Biochemist: What is the target?

Structural biologist: It is 60S ribosomal protein L27 from the zebra mussel, Dreissena polymorpha. The site combines hydrophobic strand residues, neighboring loops and the basic C-terminal tail. All structures and binding effects here are computed, not observed.

Biochemist: The target sequence is MGKFMKSGKVVLVLGGRFAGRKAVIVKNYDEGTSDKPYGHALVAGIERYPRRVTRSMGKKKIKQKSKVKPFIRVYNYNHLMPTRYSIDVVLDKGAVNKEVFKDPARKRKAKREVKAKFEERYKSGKNKWFFQKLRF

The starting binder, a 79-residue minibinder, is PSVEETLSEMTKSFQEALKKVDKKNAEKLLNKVIQKFIKLMKKASKAAKDEEEEEEFIAKLRNALQDVEKQFEKQLENQ

A model of the two together, with the target as the first chain:
């Protein structure tokens, strides 16, 4: 009995540079593709987590502390652990897709899209678990 | 003790502790166990001799995490 790897599902990265980081599935490939004939997913995750904000902070300080540095990666399902959490952040699939790895300009645009959507979600106060750094 | 033995003992300890806590504290307990598992895995991966051994450790970590998530869901369904 496992959890399905679906768009919007929050996963933990288990290996590589971003091990221990949380990410959301953007697009899943349960049966693989011709060049990756195994279950894998395009994920958008958090490289640098936002800092805590309080009601006493001014708007400028809140904006600064709410900054998120995202990452975009493809992972074999074996390197992902699905969680019980999901987020309903809508990402522009024309900007955030596998083609971004072919072109640095596309990758920068995709990261800007992810960054904007994650920061908007964090400021709304939703999905707190996703934005909390796991302490080691 | 081996990585597998340590993960098994930590899973067993989590199961016993989970029976004694309410819903709010159960989530905190789960998050704490996840953090400990990932910490153990990072240490084990650094000690790995090659990529095959590292992949074995990742697989064991994944299985242990699935086990504790399953136990967590089962406990909450019984409340």
């Amino acid at each position: 009995m496992g959890k399905f790897m679906k768009s919007g599902k929050v996963v933990l990265v288990l290996g590589g540079r971003f091990a221990g980081r949380k990410a959301v599935i953007v697009k899943n490939y349960d049966e693989g593709t011709s060049d990756k004939p195994y279950g894998h997913a395009l994920v958008a995750g958090i490289e640098r987590y936002p800092r805590r904000v309080t009601r006493s902070m001014g708007k400028k300080k809140i904006k600064q502390k709410s900054k998120v540095k995202p990452f975009i990666r493809v992972y074999n399902y074996n390197h992902l652990m699905p969680t019980r959490y999901s987020i309903d952040v809508v990402l522009d699939k024309g900007a955030v897709n596998k083609e971004v790895f072919k072109d640095p300009a596309r990758k920068r645009k995709a990261k800007r899209e992810v960054k904007a959507k994650f920061e908007e979600r964090y400021k709304s106060g939703k999905n707190k678990w996703f934005f909390q750094k796991l302490r080691f | 003790p081996s990585v597998e033995e340590t993960l098994s003992e930590m899973t067993k300890s989590f199961q016993e502790a989970l029976k004694k806590v309410d819903k709010k504290n159960a989530e905190k307990l789960l998050n704490k166990v996840i953090q400990k598992f990932i910490k153990l895995m990072k240490k084990a991966s650094k000690a790995a001799k090659d990529e095959e051994e590292e992949e074995e450790f990742i697989a064991k970590l994944r299985n242990a995490l699935q086990d504790v998530e399953k136990q967590f869901e089962k406990q909450l369904e019984n409340q």

It engages through its second and third helices. Each mutant is compared with the parent, the best design so far. Take glutamine in place of Arg62 and methionine in place of Gln66. Arg62 touches target Leu14 and Asn78 and hydrogen-bonds to the Leu80 backbone; Gln66 touches target Met81. Will this mutant bind worse?

Structural biologist: Yes, predictions say worse, with no reliable pose. Glutamine may be too short to reach that backbone, though either edit could be responsible.

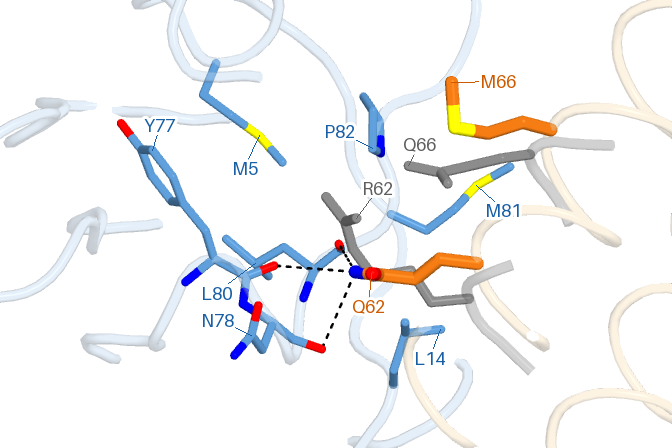
Glutamine in place of Arg62 and methionine in place of Gln66 near target Leu80 and Met81, with old side chains gray, new ones orange and target residues blue. Here and below, any dashes link polar atoms that lie close in one sampled model; the text counts only contacts that most of the models share.

Biochemist: Arginine in place of Glu27, which hydrogen-bonds to target Tyr85, and methionine in place of Glu69, which grazes target Met81, Thr83 and Arg84: gain, loss or wash?

Structural biologist: A predicted loss, without a dependable pose. Added positive charge probably suits the neighborhood of target Arg84 poorly.

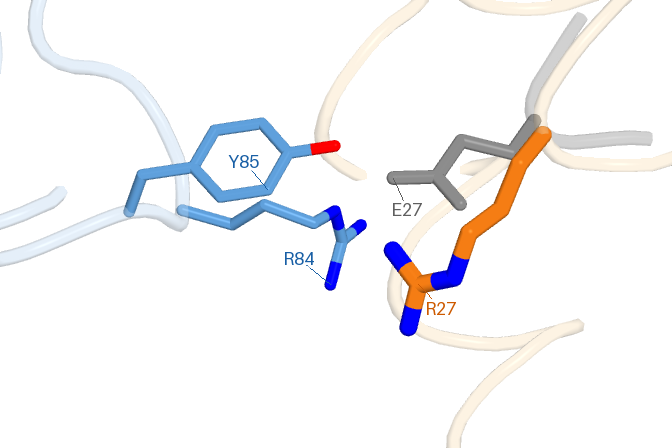
Arginine in place of Glu27, overlaid on the parent's pose, near target Arg84 and Tyr85.

Biochemist: Binder Ile38 rests against target Gly20 and Phe136. Should methionine there leave binding intact, or change it?

Structural biologist: Change it, for the better in the model. Met38 also reaches target Leu14 and Ala19, and binder Gln35 gains a hydrogen bond to the target's Arg135 backbone. A longer, flexible chain seems to fill this hydrophobic patch better. This becomes the parent.

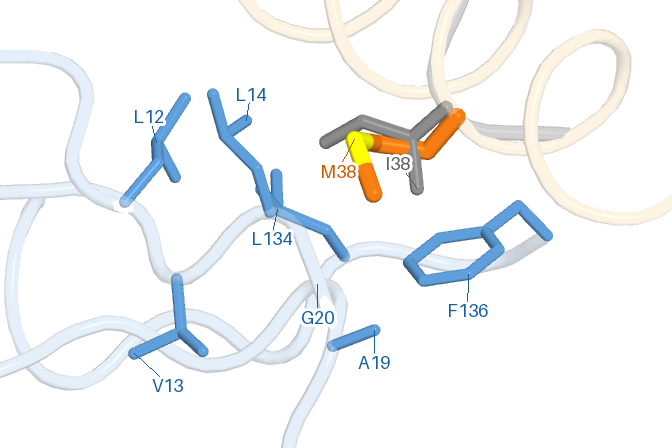
Methionine in place of Ile38 among target Leu14, Ala19, Gly20 and Phe136.

Biochemist: Does phenylalanine in place of that Met38, with arginine in place of Glu69, now against target Met81, reduce binding?

Structural biologist: No, predicted binding holds, and the parent stays. Phe38 keeps methionine's partners and Arg69 bonds to the target's Pro82 backbone, but binder Asn31 and Gln35 lose hydrogen bonds. Gains and losses may cancel.

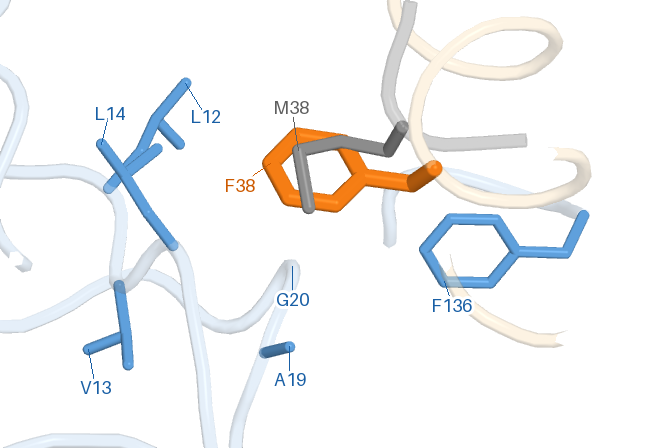
Phenylalanine in place of Met38 near target Leu14 and Phe136.

Biochemist: Binder Glu55 hydrogen-bonds to target His79. Could histidine in its place weaken the interaction?

Structural biologist: Yes, it is predicted to weaken it greatly, leaving no trustworthy pose. This lone edit suggests that His79 needs the carboxylate as its partner.

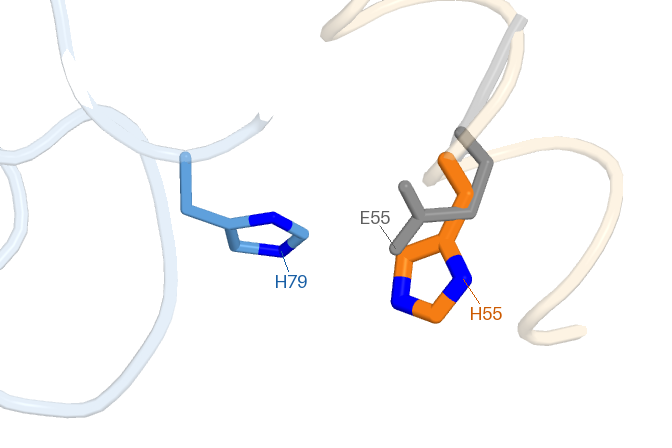
Histidine in place of Glu55 beside target His79.

Biochemist: Rate isoleucine in place of Leu30, which touches target Tyr85, with tryptophan in place of Lys39, which skims target Phe136.

Structural biologist: Harmful, by prediction. Trp39 lies against Phe136, but Ile30 has no stable contact. The added ring perhaps cannot repay the lost packing.

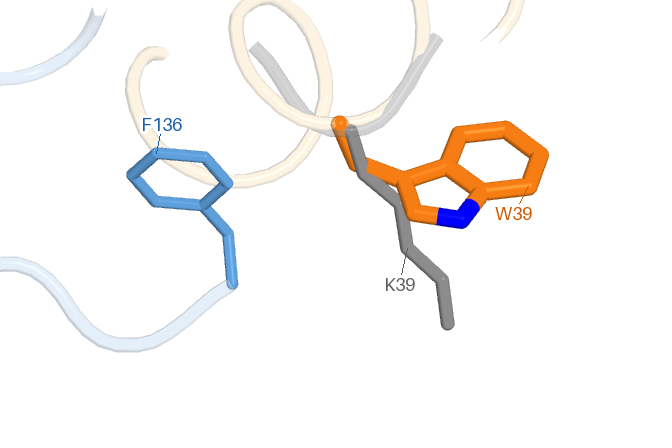
Tryptophan in place of Lys39 beside target Phe136.

Biochemist: Now serine in place of Asn31 and arginine in place of Lys42. Asn31 hydrogen-bonds to target Trp129 and Gln132 and touches Leu134; Lys42 lies on target Phe136. Is binding going to be worse?

Structural biologist: Yes, far worse in the prediction, with no convincing pose. Serine may offer too little surface, or arginine may fit poorly; the two cannot be separated.

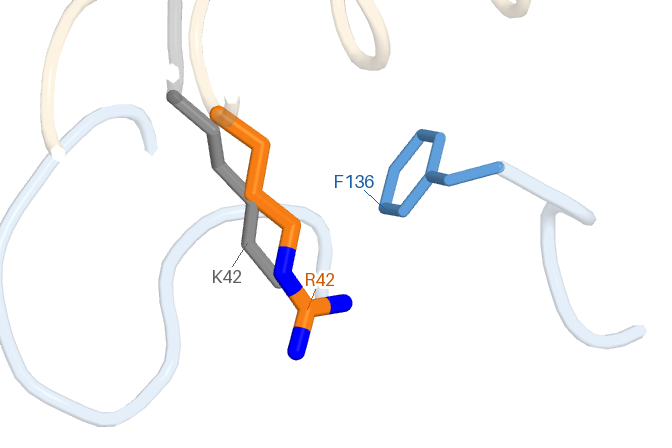
Arginine in place of Lys42 beside target Phe136.

Biochemist: Quick check on glutamate in place of Gln35 and glutamine in place of Glu69. Gln35 touches target Leu134 and Arg135, bonding to the latter's backbone; Glu69 touches target Met81. Gain, loss or wash?

Structural biologist: A computed gain, and both edits carry forward. Glu35 keeps those contacts, while Gln69 hydrogen-bonds to the target's Pro82 backbone. An acid plausibly suits the basic tail, and an amide can donate to a backbone carbonyl as a carboxylate cannot.

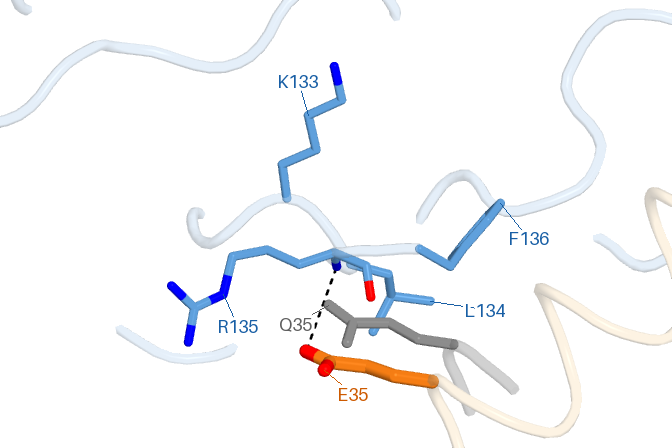
Glutamate in place of Gln35 near target Lys133, Leu134 and Arg135.

Biochemist: Binder Leu61 brushes target Leu14, and Glu73 forms a salt bridge with target Arg84. Should I expect isoleucine in place of Leu61 and arginine in place of Glu73 to change binding?

Structural biologist: Yes, much for the worse as modelled, and no firm pose emerges. Turning attraction to Arg84 into repulsion is the likelier cause.

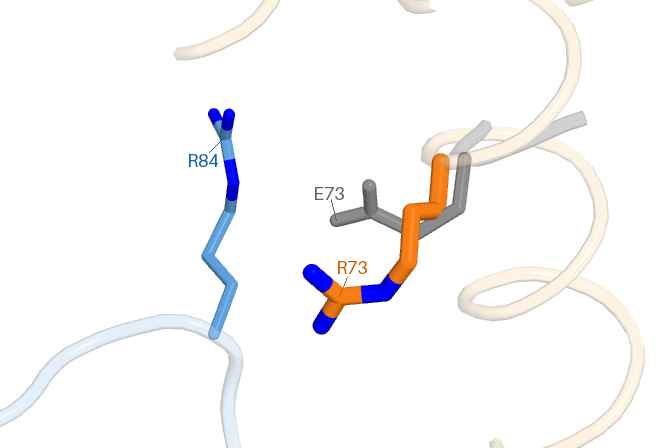
Arginine in place of Glu73 beside target Arg84.

Biochemist: Asn31 bonds to and lies against target Trp129. Arg62 touches target Leu14 and Asn78 and bonds to the Tyr77 and Leu80 backbones. Does serine in place of Asn31, with valine in place of Arg62, reduce binding?

Structural biologist: Yes, predicted binding falls sharply, with the pose uncertain. Valine's side chain cannot make those hydrogen bonds, but both mutants carrying Ser31 fare badly, so the blame may be shared.

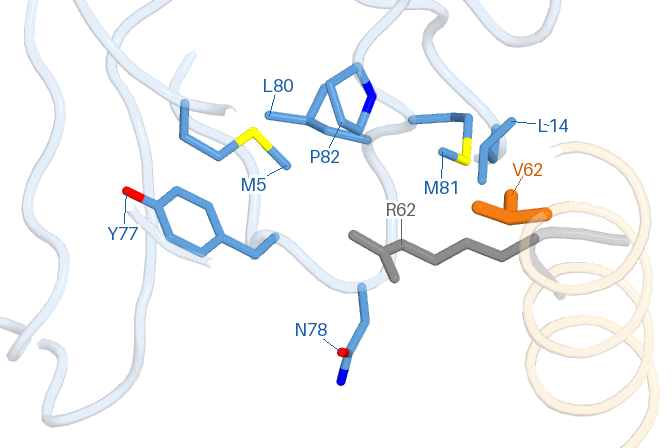
Valine in place of Arg62, overlaid on the parent's pose, near target Tyr77 and Leu80.

Biochemist: Could proline in place of both Glu35, which holds target Leu134 and Arg135, and Glu55, which holds target His79, weaken the interaction?

Structural biologist: Yes, severely, according to the model, which finds no credible pose. The prolines remove hydrogen-bonding side chains and probably distort both helices.

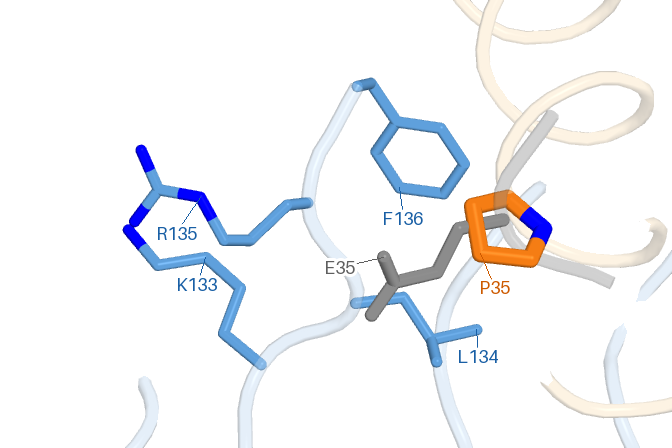
Proline in place of Glu35 near target Leu134 and Arg135.

Biochemist: Rate methionine in place of both Leu65 and Gln66, which each touch target Met81.

Structural biologist: Beneficial, the predictions say, making a new parent. Met65 stays on Met81 and Met66 meets target Pro82, while binder Asn31 switches its hydrogen bond from target Trp129 to Tyr85. Flexible nonpolar chains probably suit this hydrophobic strand. Met66 being acceptable here also points to Gln62 as the first mutant's problem.

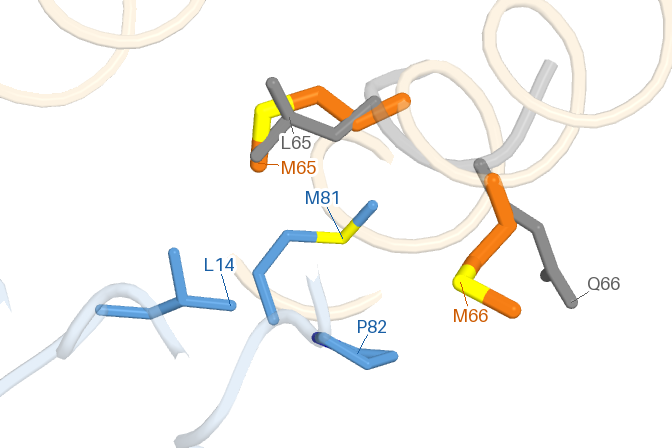
Methionine in place of Leu65 and Gln66 near target Met81 and Pro82.

Biochemist: Consider valine in place of Ile34, which just reaches target Leu12, and lysine in place of Glu73, the partner of target Arg84. Will that bind worse?

Structural biologist: Yes, far worse by prediction. Val34 only grazes target Leu12 and Leu134, Lys73 has no lasting contact, and binder Phe72 leaves Arg84. A positive charge at 73 again looks unwelcome.

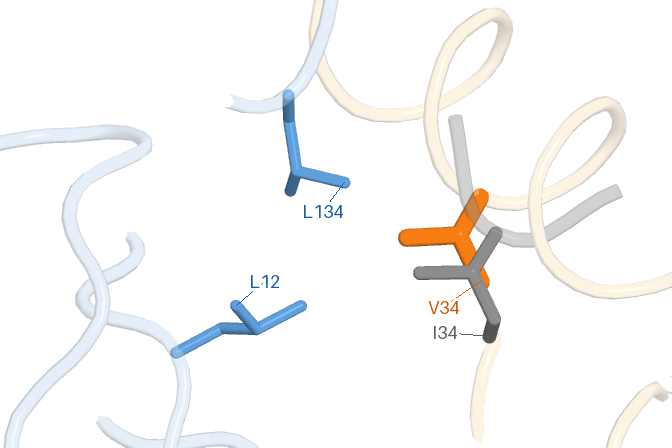
Valine in place of Ile34 near target Leu12 and Leu134.

Biochemist: Tyrosine in place of Glu35, against target Leu134 and Arg135, and phenylalanine in place of Met41, against target Leu14: gain, loss or wash?

Structural biologist: A large predicted loss. Both rings keep those neighbors and Phe41 adds target Ala19, but binder Glu73 loses its salt bridge. The bulk may shift the binder, or the tail may miss the acid; the contacts don't settle it.

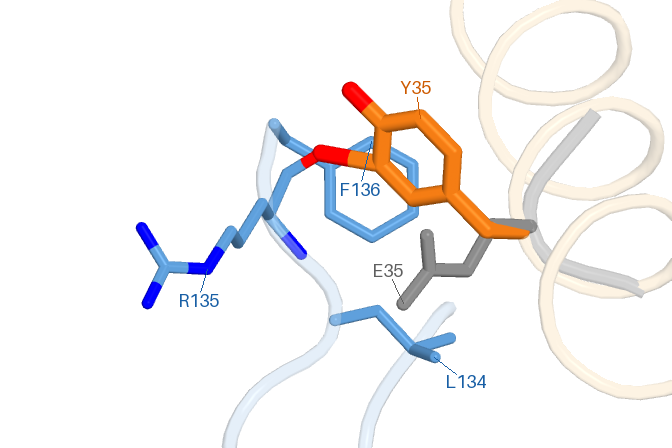
Tyrosine in place of Glu35 near target Leu134, Arg135 and Phe136.

Biochemist: Asn31 now bonds to target Tyr85 and touches Trp129, while Met41 still touches target Leu14. Would threonine in place of Asn31 and asparagine in place of Met41 leave binding intact, or change it?

Structural biologist: Change it, with a predicted improvement, so both are kept. Thr31 hydrogen-bonds to Trp129 and Asn41 to the Leu14 backbone. These bonds may outweigh some packing lost elsewhere. Threonine's extra methyl might distinguish it from serine, but the accompanying edits differ.

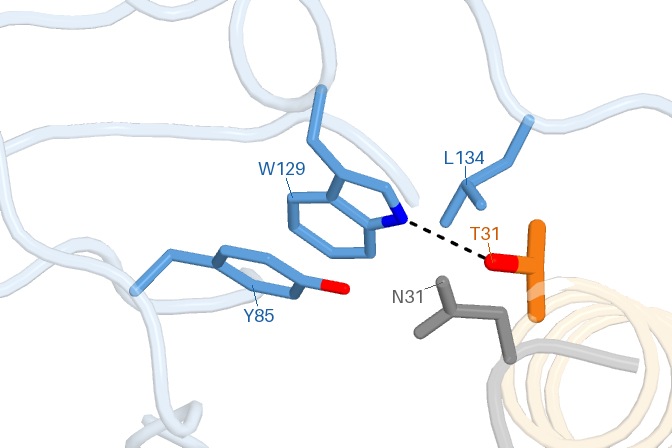
Threonine in place of Asn31 near target Tyr85, Trp129 and Leu134.

Biochemist: Take phenylalanine in place of Ile34, lysine in place of Arg62 and alanine in place of Lys74. Ile34 touches target Leu134. Arg62 touches target Met1, Leu14 and Asn78 and bonds to the Tyr77 and Leu80 backbones. Lys74 has no regular partner. Does this reduce binding?

Structural biologist: No, computed binding increases, and this becomes the parent. Phe34 spans target Leu12, Met81, Thr83, Trp129 and Leu134, apparently filling a hydrophobic hollow. Lys62 preserves the backbone bonds, suggesting that a long, positive donor is what matters there. Ala74 stays off the interface. No edit can be credited alone.

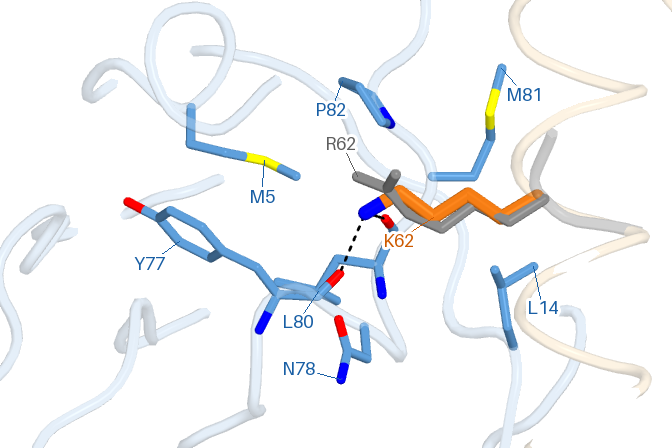
Lysine in place of Arg62 near target Leu14, Tyr77 and Leu80.

Biochemist: Lys42 lies on target Phe136. Gln69 touches target Met81, Thr83 and Arg84 and bonds to the Pro82 and Arg84 backbones. Could phenylalanine in place of Lys42 and leucine in place of Gln69 weaken the interaction?

Structural biologist: Yes, the model expects it to weaken. Phe42 still meets Phe136, but Leu69 retains only Met81. Losing the amide's hydrogen bonds is a plausible cause.

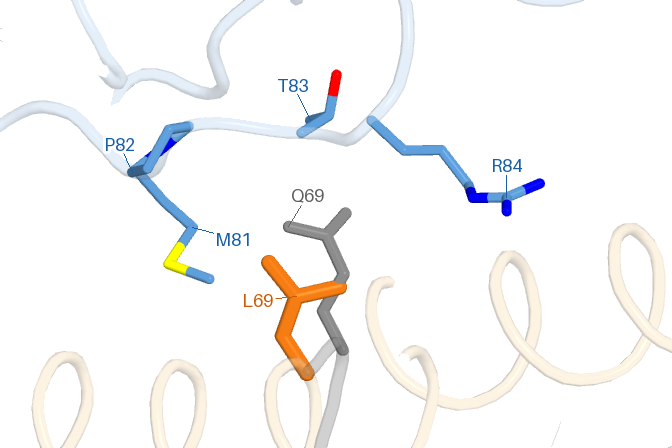
Leucine in place of Gln69 near target Met81, Pro82 and Arg84.

Biochemist: Which design is best overall?

Structural biologist: The parent that introduces Phe34, Lys62 and Ala74. It is predicted to bind far better than the start, with a confidently modelled interface. Its sequence is PSVEETLSEMTKSFQEALKKVDKKNAEKLLTKVFEKFMKLNKKASKAAKDEEEEEEFIAKLKNAMMDVQKQFEAQLENQ

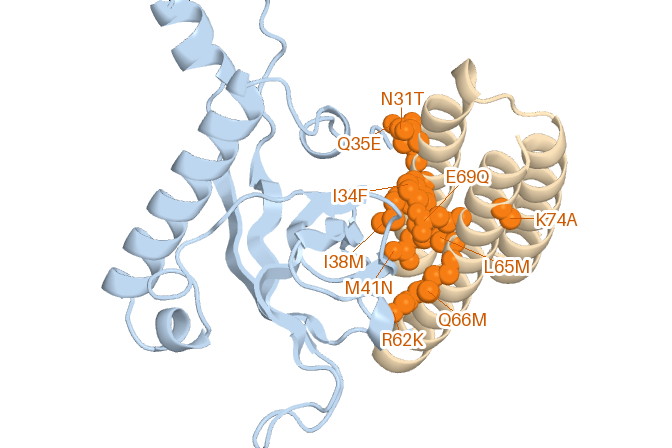
The final complex, target pale blue and binder pale orange, with side chains that differ from the start as orange spheres.

Biochemist: What does this target want from a binder?

Structural biologist: The predictions favor a hydrophobic center: binder Phe34 between target Leu12 and Trp129, Met38 against target Leu14 and Phe136, and Met65 and Met66 over target Met81 and Pro82. Around it, they favor polar side chains that reach the target's backbone: Asn41 to Leu14, a long positive residue at 62 to Tyr77 and Leu80, and Gln69 to Pro82 and Arg84. Binder Thr31 adds a hydrogen bond to target Trp129.

They also favor binder glutamates at 27, 35, 55 and 73, facing target Tyr85, Arg135, His79 and Arg84 respectively. They disfavor replacing those acids, especially with positive residues at 27 or 73, as well as short side chains at 62, serine at 31, helix prolines and extra aromatic bulk at the rim. Only Met38 and Glu55 are supported by single edits; the rest is inferred from combinations.